Researcher: The target is a bacterial MPN domain-containing protein, with this sequence: MKFSAEELNIIRQADAIIASKITTTDFITGADAARSLLRFRLAAEPRESFCAFFLNSQNGVIAFEELFQGTINSVTVHPRIVLQRALHHNAAAVVLAHNHPSAFTEPSQADKLITERLAQVLGMVDVKVLDHLIVGGCDIFSFAEHGLI

The starting minibinder is: DKEALKDLENFGKEAKKLIKNGDYDELKKIHIELMESFEIGDPELNHMSRKVTSLFKNMPKLDDKEEAQELLEVAFDYFIKEAEKYIKEEEKR

Predicted structure:
Amino acid sequence: MKFSAEELNIIRQADAIIASKITTTDFITGADAARSLLRFRLAAEPRESFCAFFLNSQNGVIAFEELFQGTINSVTVHPRIVLQRALHHNAAAVVLAHNHPSAFTEPSQADKLITERLAQVLGMVDVKVLDHLIVGGCDIFSFAEHGLI
Amino acid sequence: DKEALKDLENFGKEAKKLIKNGDYDELKKIHIELMESFEIGDPELNHMSRKVTSLFKNMPKLDDKEEAQELLEVAFDYFIKEAEKYIKEEEKR
């Protein structure tokens, strides 16, 4: 996907606005800013990019980090690194996210397995995985909404 | 308080030694004693302390002893950092 210079400038302005809003959001659920950030950062990404929102005990967003790139599996997603970042932020909870370049949002078996593994690992330090969001084009699939968490 | 910061530094060194030797019961005892020495709990420090307590509870479930030691070292490093912040904030009051 290619953008003109003018389109890139609009995109940069939109990104700056969204980024400024994300750290003032009190709640992730129903928060337009967090989902808009994911669509903006991930919808056109040609590789799978694995991300996390780190949340305080009030579900306010402490930080958003893009952690890994490449096919999502046990080789590319390192639960220990996610745990270390959760400890760094002193997070109470995490919302996981990644994109499917194919634009299909249905989770793969690998997506389900890594989600389960991360919930287990983070649970060891009392950090909850509240959701896993998959971005496909403009669509977002939520594990929580589909009973997978 | 310089004496509190010195004690915290010594605790950090002892914690690493205890983790390396697998002396987890003693490590848990010292962790509890340190938290009891703080008269007014800080929400962020208490939250980090609960993560350490949770890890003690869950690490017997780990098959890999080296992984358990690494997780404890990382968790204690962040706990010490949070305790240091608390002491420094109390000095500013």

Modeller: Every structure and binding effect discussed here is predicted by computation, not measured.

Researcher: What happens with His47Gln, Met48Tyr and Leu55Trp in the binder's third helix?

Modeller: The mutant ranks lower. Gln47 packs against target Asn90, Tyr48 adds a hydrogen bond to target Leu87's backbone, and Trp55 lies against target Met124 and Val125. However, binder Asn58 loses its hydrogen bond to Met124's backbone. The larger rings may disturb the fit.

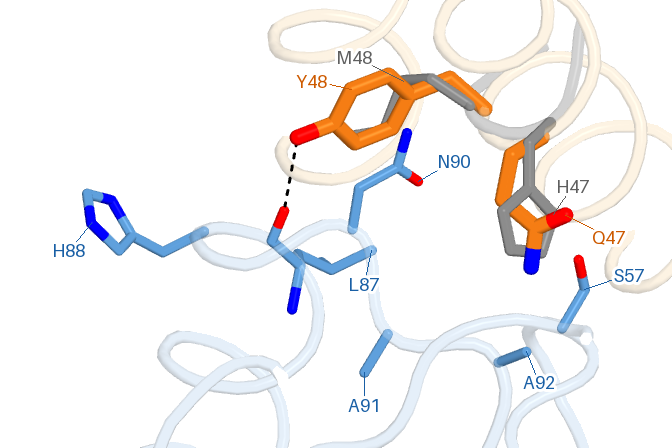
Met48Tyr and His47Gln near target Leu87 and Asn90, with old side chains gray, new ones orange and target residues blue. The close-ups each come from a single predicted structure, whose polar contacts are dashed; the discussion ignores those that don't recur across predictions.

Researcher: And Glu36Ala, Met48Leu and Tyr78Glu?

Modeller: The ranking barely moves, so the start remains the working design. Position 36 makes no steady contact either way. Leu48 keeps methionine's packing on target Leu87 but misses Asn90. In helix four, Glu78 adds a hydrogen bond to target Gln84, while binder Glu70 loses its salt bridge to target Arg80. Gains and losses may cancel.

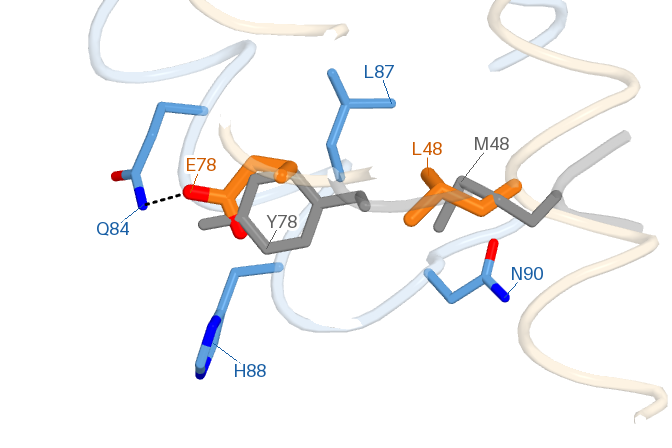
Tyr78Glu and Met48Leu beside target Gln84, Leu87, His88 and Asn90.

Researcher: What about His47Met, Lys51Arg and Glu70Lys?

Modeller: Predicted binding is far weaker, with no reliable placement of the binder. Lys51 normally packs against target Leu87, Val125 and Val127, and hydrogen-bonds to Asn90 and Ala91's backbone. Arginine's broader tip may not fit there, and Lys70 could repel target Arg80, which Glu70 attracts.

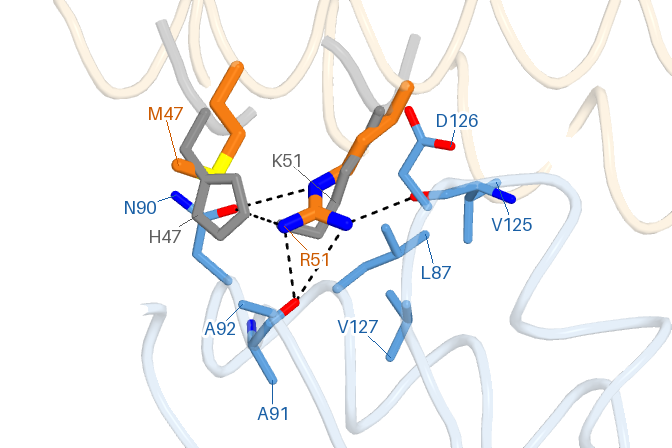
Lys51Arg and His47Met near target Leu87, Asn90, Ala91 and Val127.

Researcher: How do Lys51Tyr and Val74Gln fare?

Modeller: They rank much lower, and the complex is too uncertain to read contacts from. Val74 only grazed target Gln84 and Leu87, so I suspect position 51. A rigid ring cannot easily imitate lysine's slender chain and charged tip.

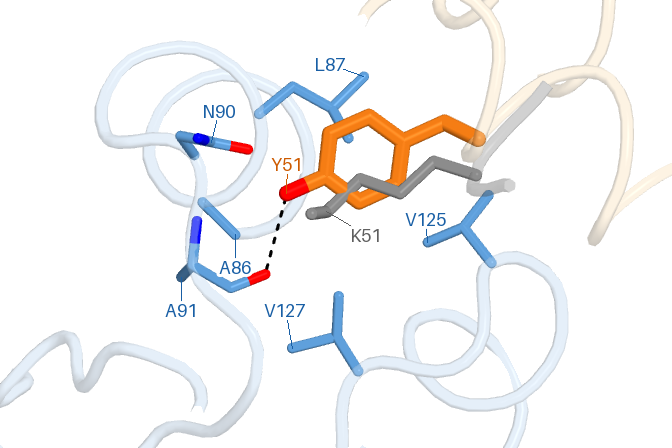
Lys51Tyr among target Leu87, Asn90, Val125 and Val127.

Researcher: And Lys51Arg with Ala75Glu?

Modeller: This mutant ranks far lower, without a dependable binding arrangement. Keeping a positive charge at 51 may not be enough, although Glu75 also puts an acid near the target's hydrophobic Leu87, which alanine scarcely touched.

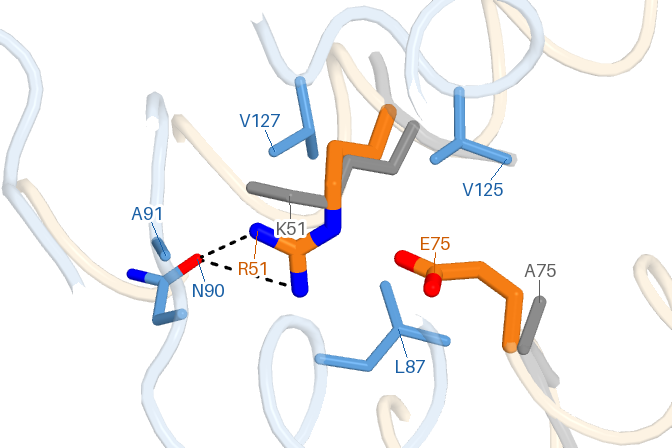
Lys51Arg and Ala75Glu near target Leu87, Asn90 and Val127.

Researcher: What do Glu44Asp and Ser54Arg do in helix three?

Modeller: Predicted binding is weaker. The shorter Asp44 keeps the backbone hydrogen bond to target Asn90 but loses the side-chain one. Arg54 forms a salt bridge with target Asp126, giving up serine's hydrogen bonds to the backbone of Met124 and Asp126. The new charge pair apparently does not cover those losses.

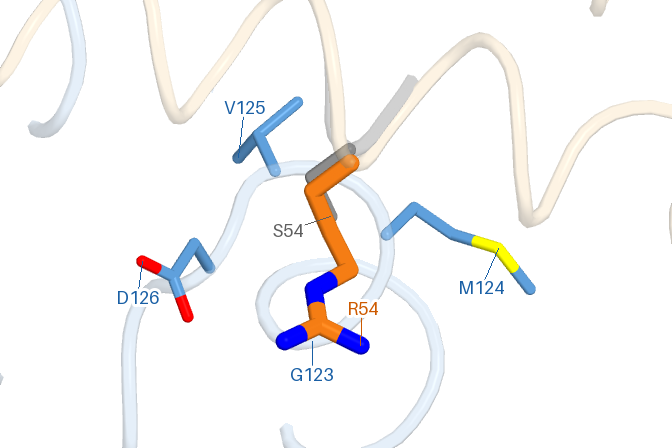
Ser54Arg beside target Met124, Val125 and Asp126.

Researcher: Suppose we take Leu55Met and Met59Arg.

Modeller: The rank is about the same, and neither is kept. Met55 preserves the backbone hydrogen bond to target Met124 and the packing on Val125, while also packing against Met124. A flexible hydrophobic replacement seems tolerated. Position 59 hardly reaches Met124 with either side chain.

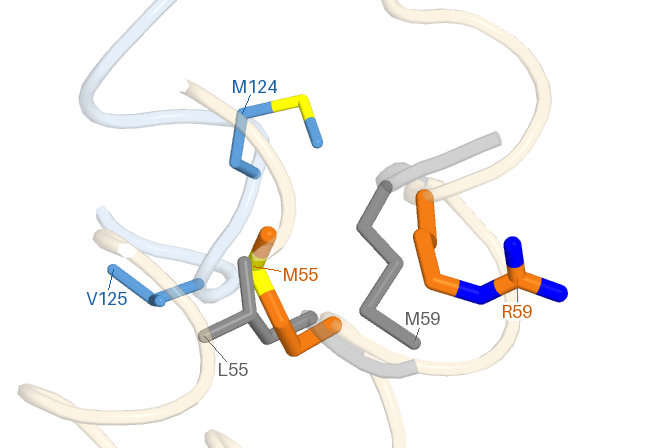
Leu55Met and Met59Arg near target Met124 and Val125.

Researcher: What comes of Met59Leu with Tyr78Glu?

Modeller: The pair ranks higher and becomes the working design. Glu78 retains tyrosine's packing against target Leu87 and His88 and adds a hydrogen bond to Gln84, which binder Val74 now packs against too. Leu59 still only brushes target Met124. The hydrogen bond plausibly helps, but Tyr78Glu brought no net gain with its earlier partners, so it cannot take sole credit.

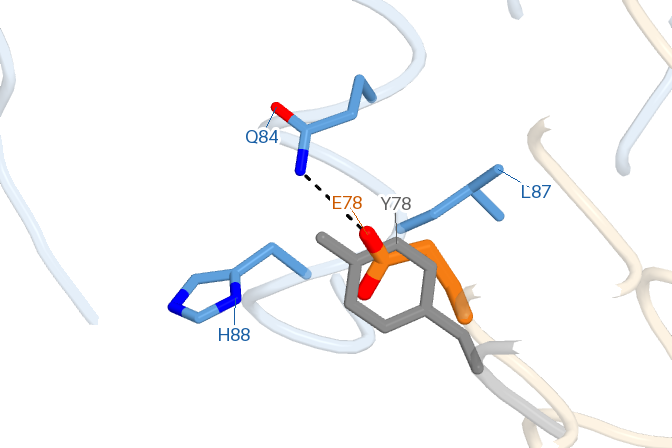
Tyr78Glu beside target Gln84, Leu87 and His88.

Researcher: From there, what about Glu70Ala and Glu78Asp?

Modeller: Predicted binding becomes much weaker, and the binder has no convincing placement. Alanine cannot make Glu70's salt bridge to target Arg80, and aspartate may be too short to reach target Gln84 as Glu78 does. Either could loosen helix four.

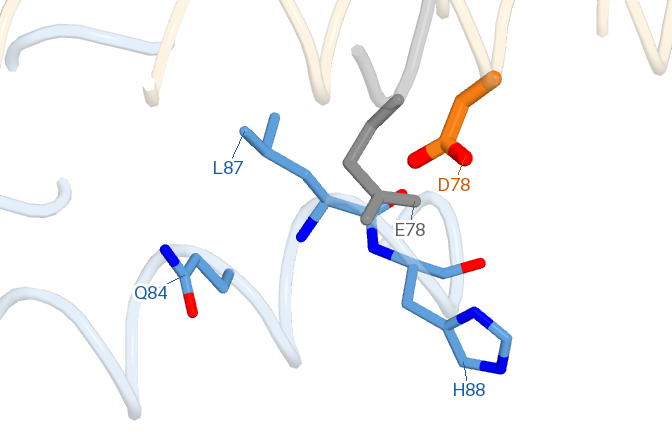
Glu78Asp near target Gln84, Leu87 and His88.

Researcher: And Lys20Ala with Glu44Ser?

Modeller: The ranking is essentially unchanged, so the working design stands. Position 20, in helix one, has no lasting target contact. Ser44 keeps both the backbone and side-chain hydrogen bonds to target Asn90, suggesting that hydrogen bonding matters more here than charge.

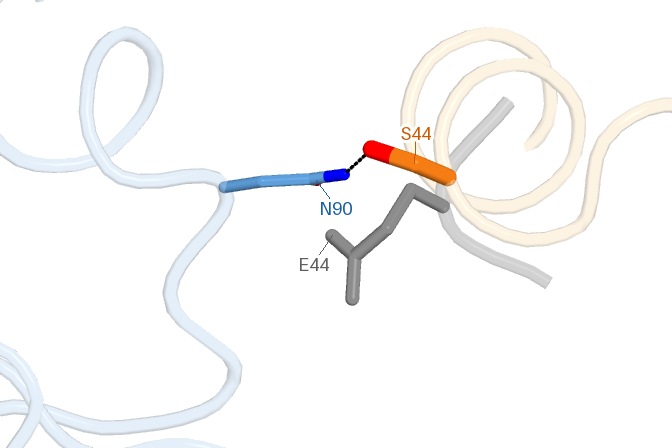
Glu44Ser beside target Asn90.

Researcher: How does Lys51Tyr do with Asn58Phe?

Modeller: It ranks far lower, with no trustworthy complex. Besides the loss of lysine's hydrogen bonds around target Asn90 and Ala91, phenylalanine cannot supply Asn58's side-chain hydrogen bond to target Met124's backbone. Both changes put rings where polar tips engaged the target.

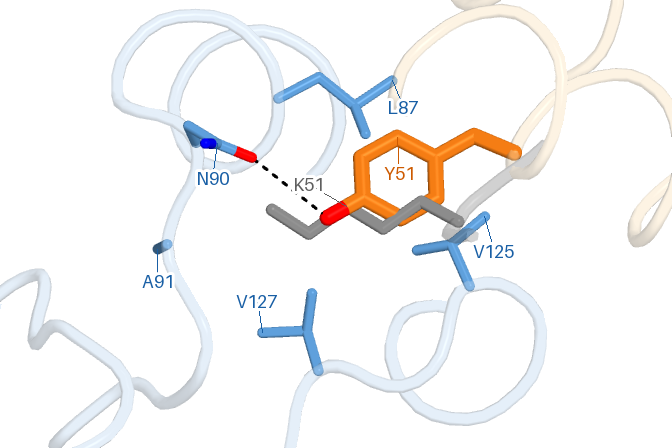
Lys51Tyr among target Leu87, Asn90, Ala91 and Val127.

Researcher: What about Leu27Ala, His47Arg and Met48Asn?

Modeller: Predicted binding is far weaker. Histidine 47 packed against target Asn90 and Ala92; Arg47 hydrogen-bonds to Asn90 but leaves Ala92. The shorter, polar Asn48 barely reaches target Leu87 and Asn90, probably sacrificing useful packing. Leu27, in helix two, has no steady target contact, though shrinking it might unsettle the binder's fold.

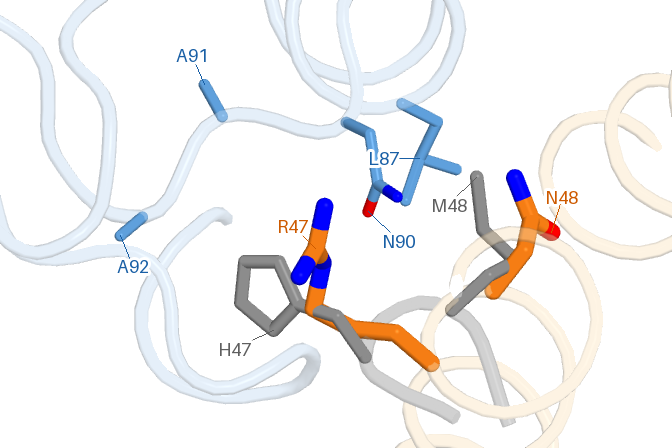
His47Arg and Met48Asn near target Leu87, Asn90 and Ala92.

Researcher: And Leu55Tyr, Leu62Phe and Val74Ala?

Modeller: That mutant ranks much lower. In the binder's loop, Phe62 extends leucine's contact with target Met124 to Arg117 and Val121, and Ala74 touches target Arg80 as well as Gln84. But Tyr55 and binder Ser54 both lose their packing on target Val125, and binder Glu78 loses its hydrogen bond to Gln84. The altered side-chain sizes may shift the helices out of position.

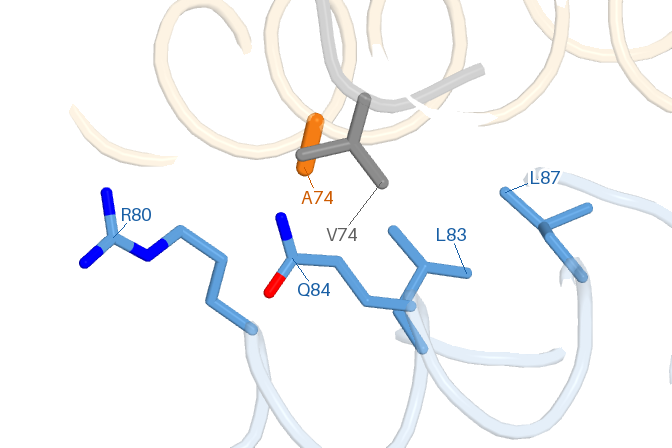
Val74Ala near target Arg80, Leu83, Gln84 and Leu87.

Researcher: What happens with His47Lys, Ser54Ala and Glu73Ala?

Modeller: Predicted binding is stronger, and all three enter the working design. Ala54 gives up serine's hydrogen bond to target Met124's backbone but packs against Val125 and Asp126. Lys47 only grazes target Asn90, where histidine packed, and position 73 stays out of steady contact. Alanine may fit snugly and favor the helices, but the contacts do not clearly explain the gain.

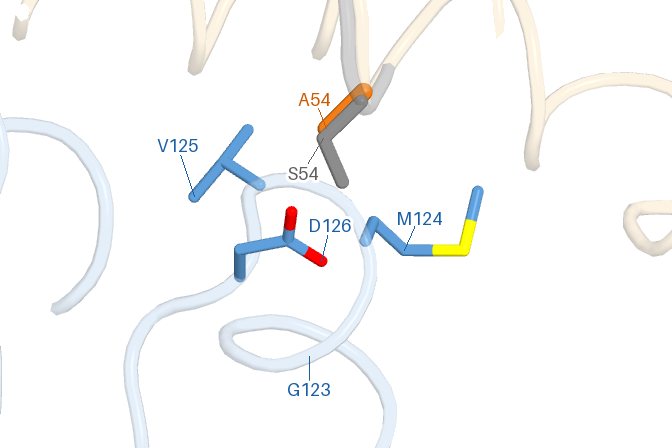
Ser54Ala beside target Met124, Val125 and Asp126.

Researcher: And Glu44His with Lys47Leu?

Modeller: They rank lower. Leu47 gains packing on target Asn90 and Ala92, but His44 lacks glutamate's side-chain hydrogen bond to Asn90. Binder Glu67 also loses its salt bridge to target Arg117, and binder Leu55 its packing on Met124. Those losses may outweigh the added contact.

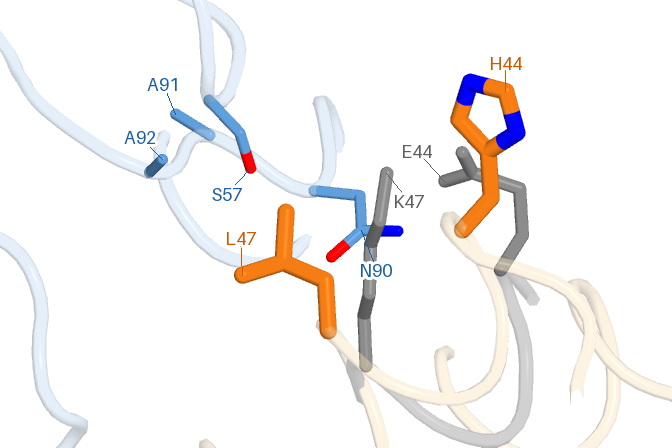
Lys47Leu and Glu44His near target Asn90, Ala91 and Ala92.

Researcher: Which design comes out best overall?

Modeller: The one carrying His47Lys, Ser54Ala, Met59Leu, Glu73Ala and Tyr78Glu. It ranks far higher than the start, and its interface is predicted with confidence.

Its sequence is: DKEALKDLENFGKEAKKLIKNGDYDELKKIHIELMESFEIGDPELNKMSRKVTALFKNLPKLDDKEEAQELLAVAFDEFIKEAEKYIKEEEKR

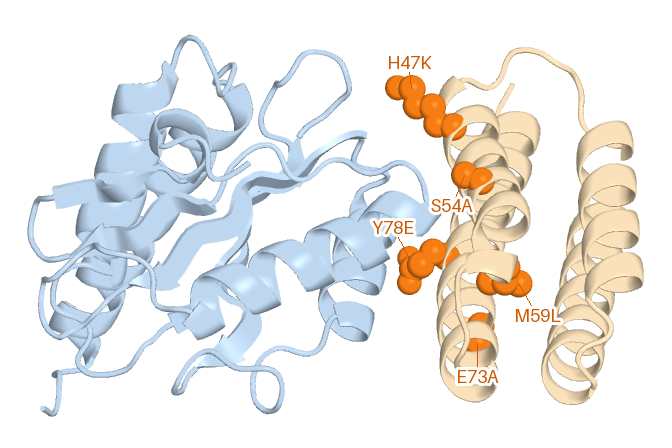
The final complex, with the target pale blue, the binder pale orange and side chains that differ from the start as orange spheres.

Researcher: So what does this target want from a binder?

Modeller: The predictions favor two helices covering the target's hydrophobic Leu83, Leu87, Met124, Val125 and Val127, with polar contacts around them. These preferences are inferences, since the mutations always came in groups.

On binder helix three, they favor Lys51, which packs against target Leu87 and Val127 and hydrogen-bonds to Asn90 and Ala91. Every mutant with arginine or tyrosine there ranks far lower. Position 44 suits glutamate or serine, hydrogen-bonding to target Asn90. Positions 48 and 55 suit methionine or leucine, 54 suits a small residue such as alanine, and Asn58 engages the target backbone at Gly123 and Met124. In the following loop, Leu62 covers Met124.

On helix four, the favored design pairs Glu67 with target Arg117 and Glu70 with Arg80, packs Val74 against Leu83, and reaches Gln84 with Glu78.

The predictions argue against aromatic rings at 48, 51, 55 and 58, a short polar residue at 48, arginine at 54, removing the acid at 70 and shortening it at 78. Added contacts often accompany a lower rank when established ones are lost.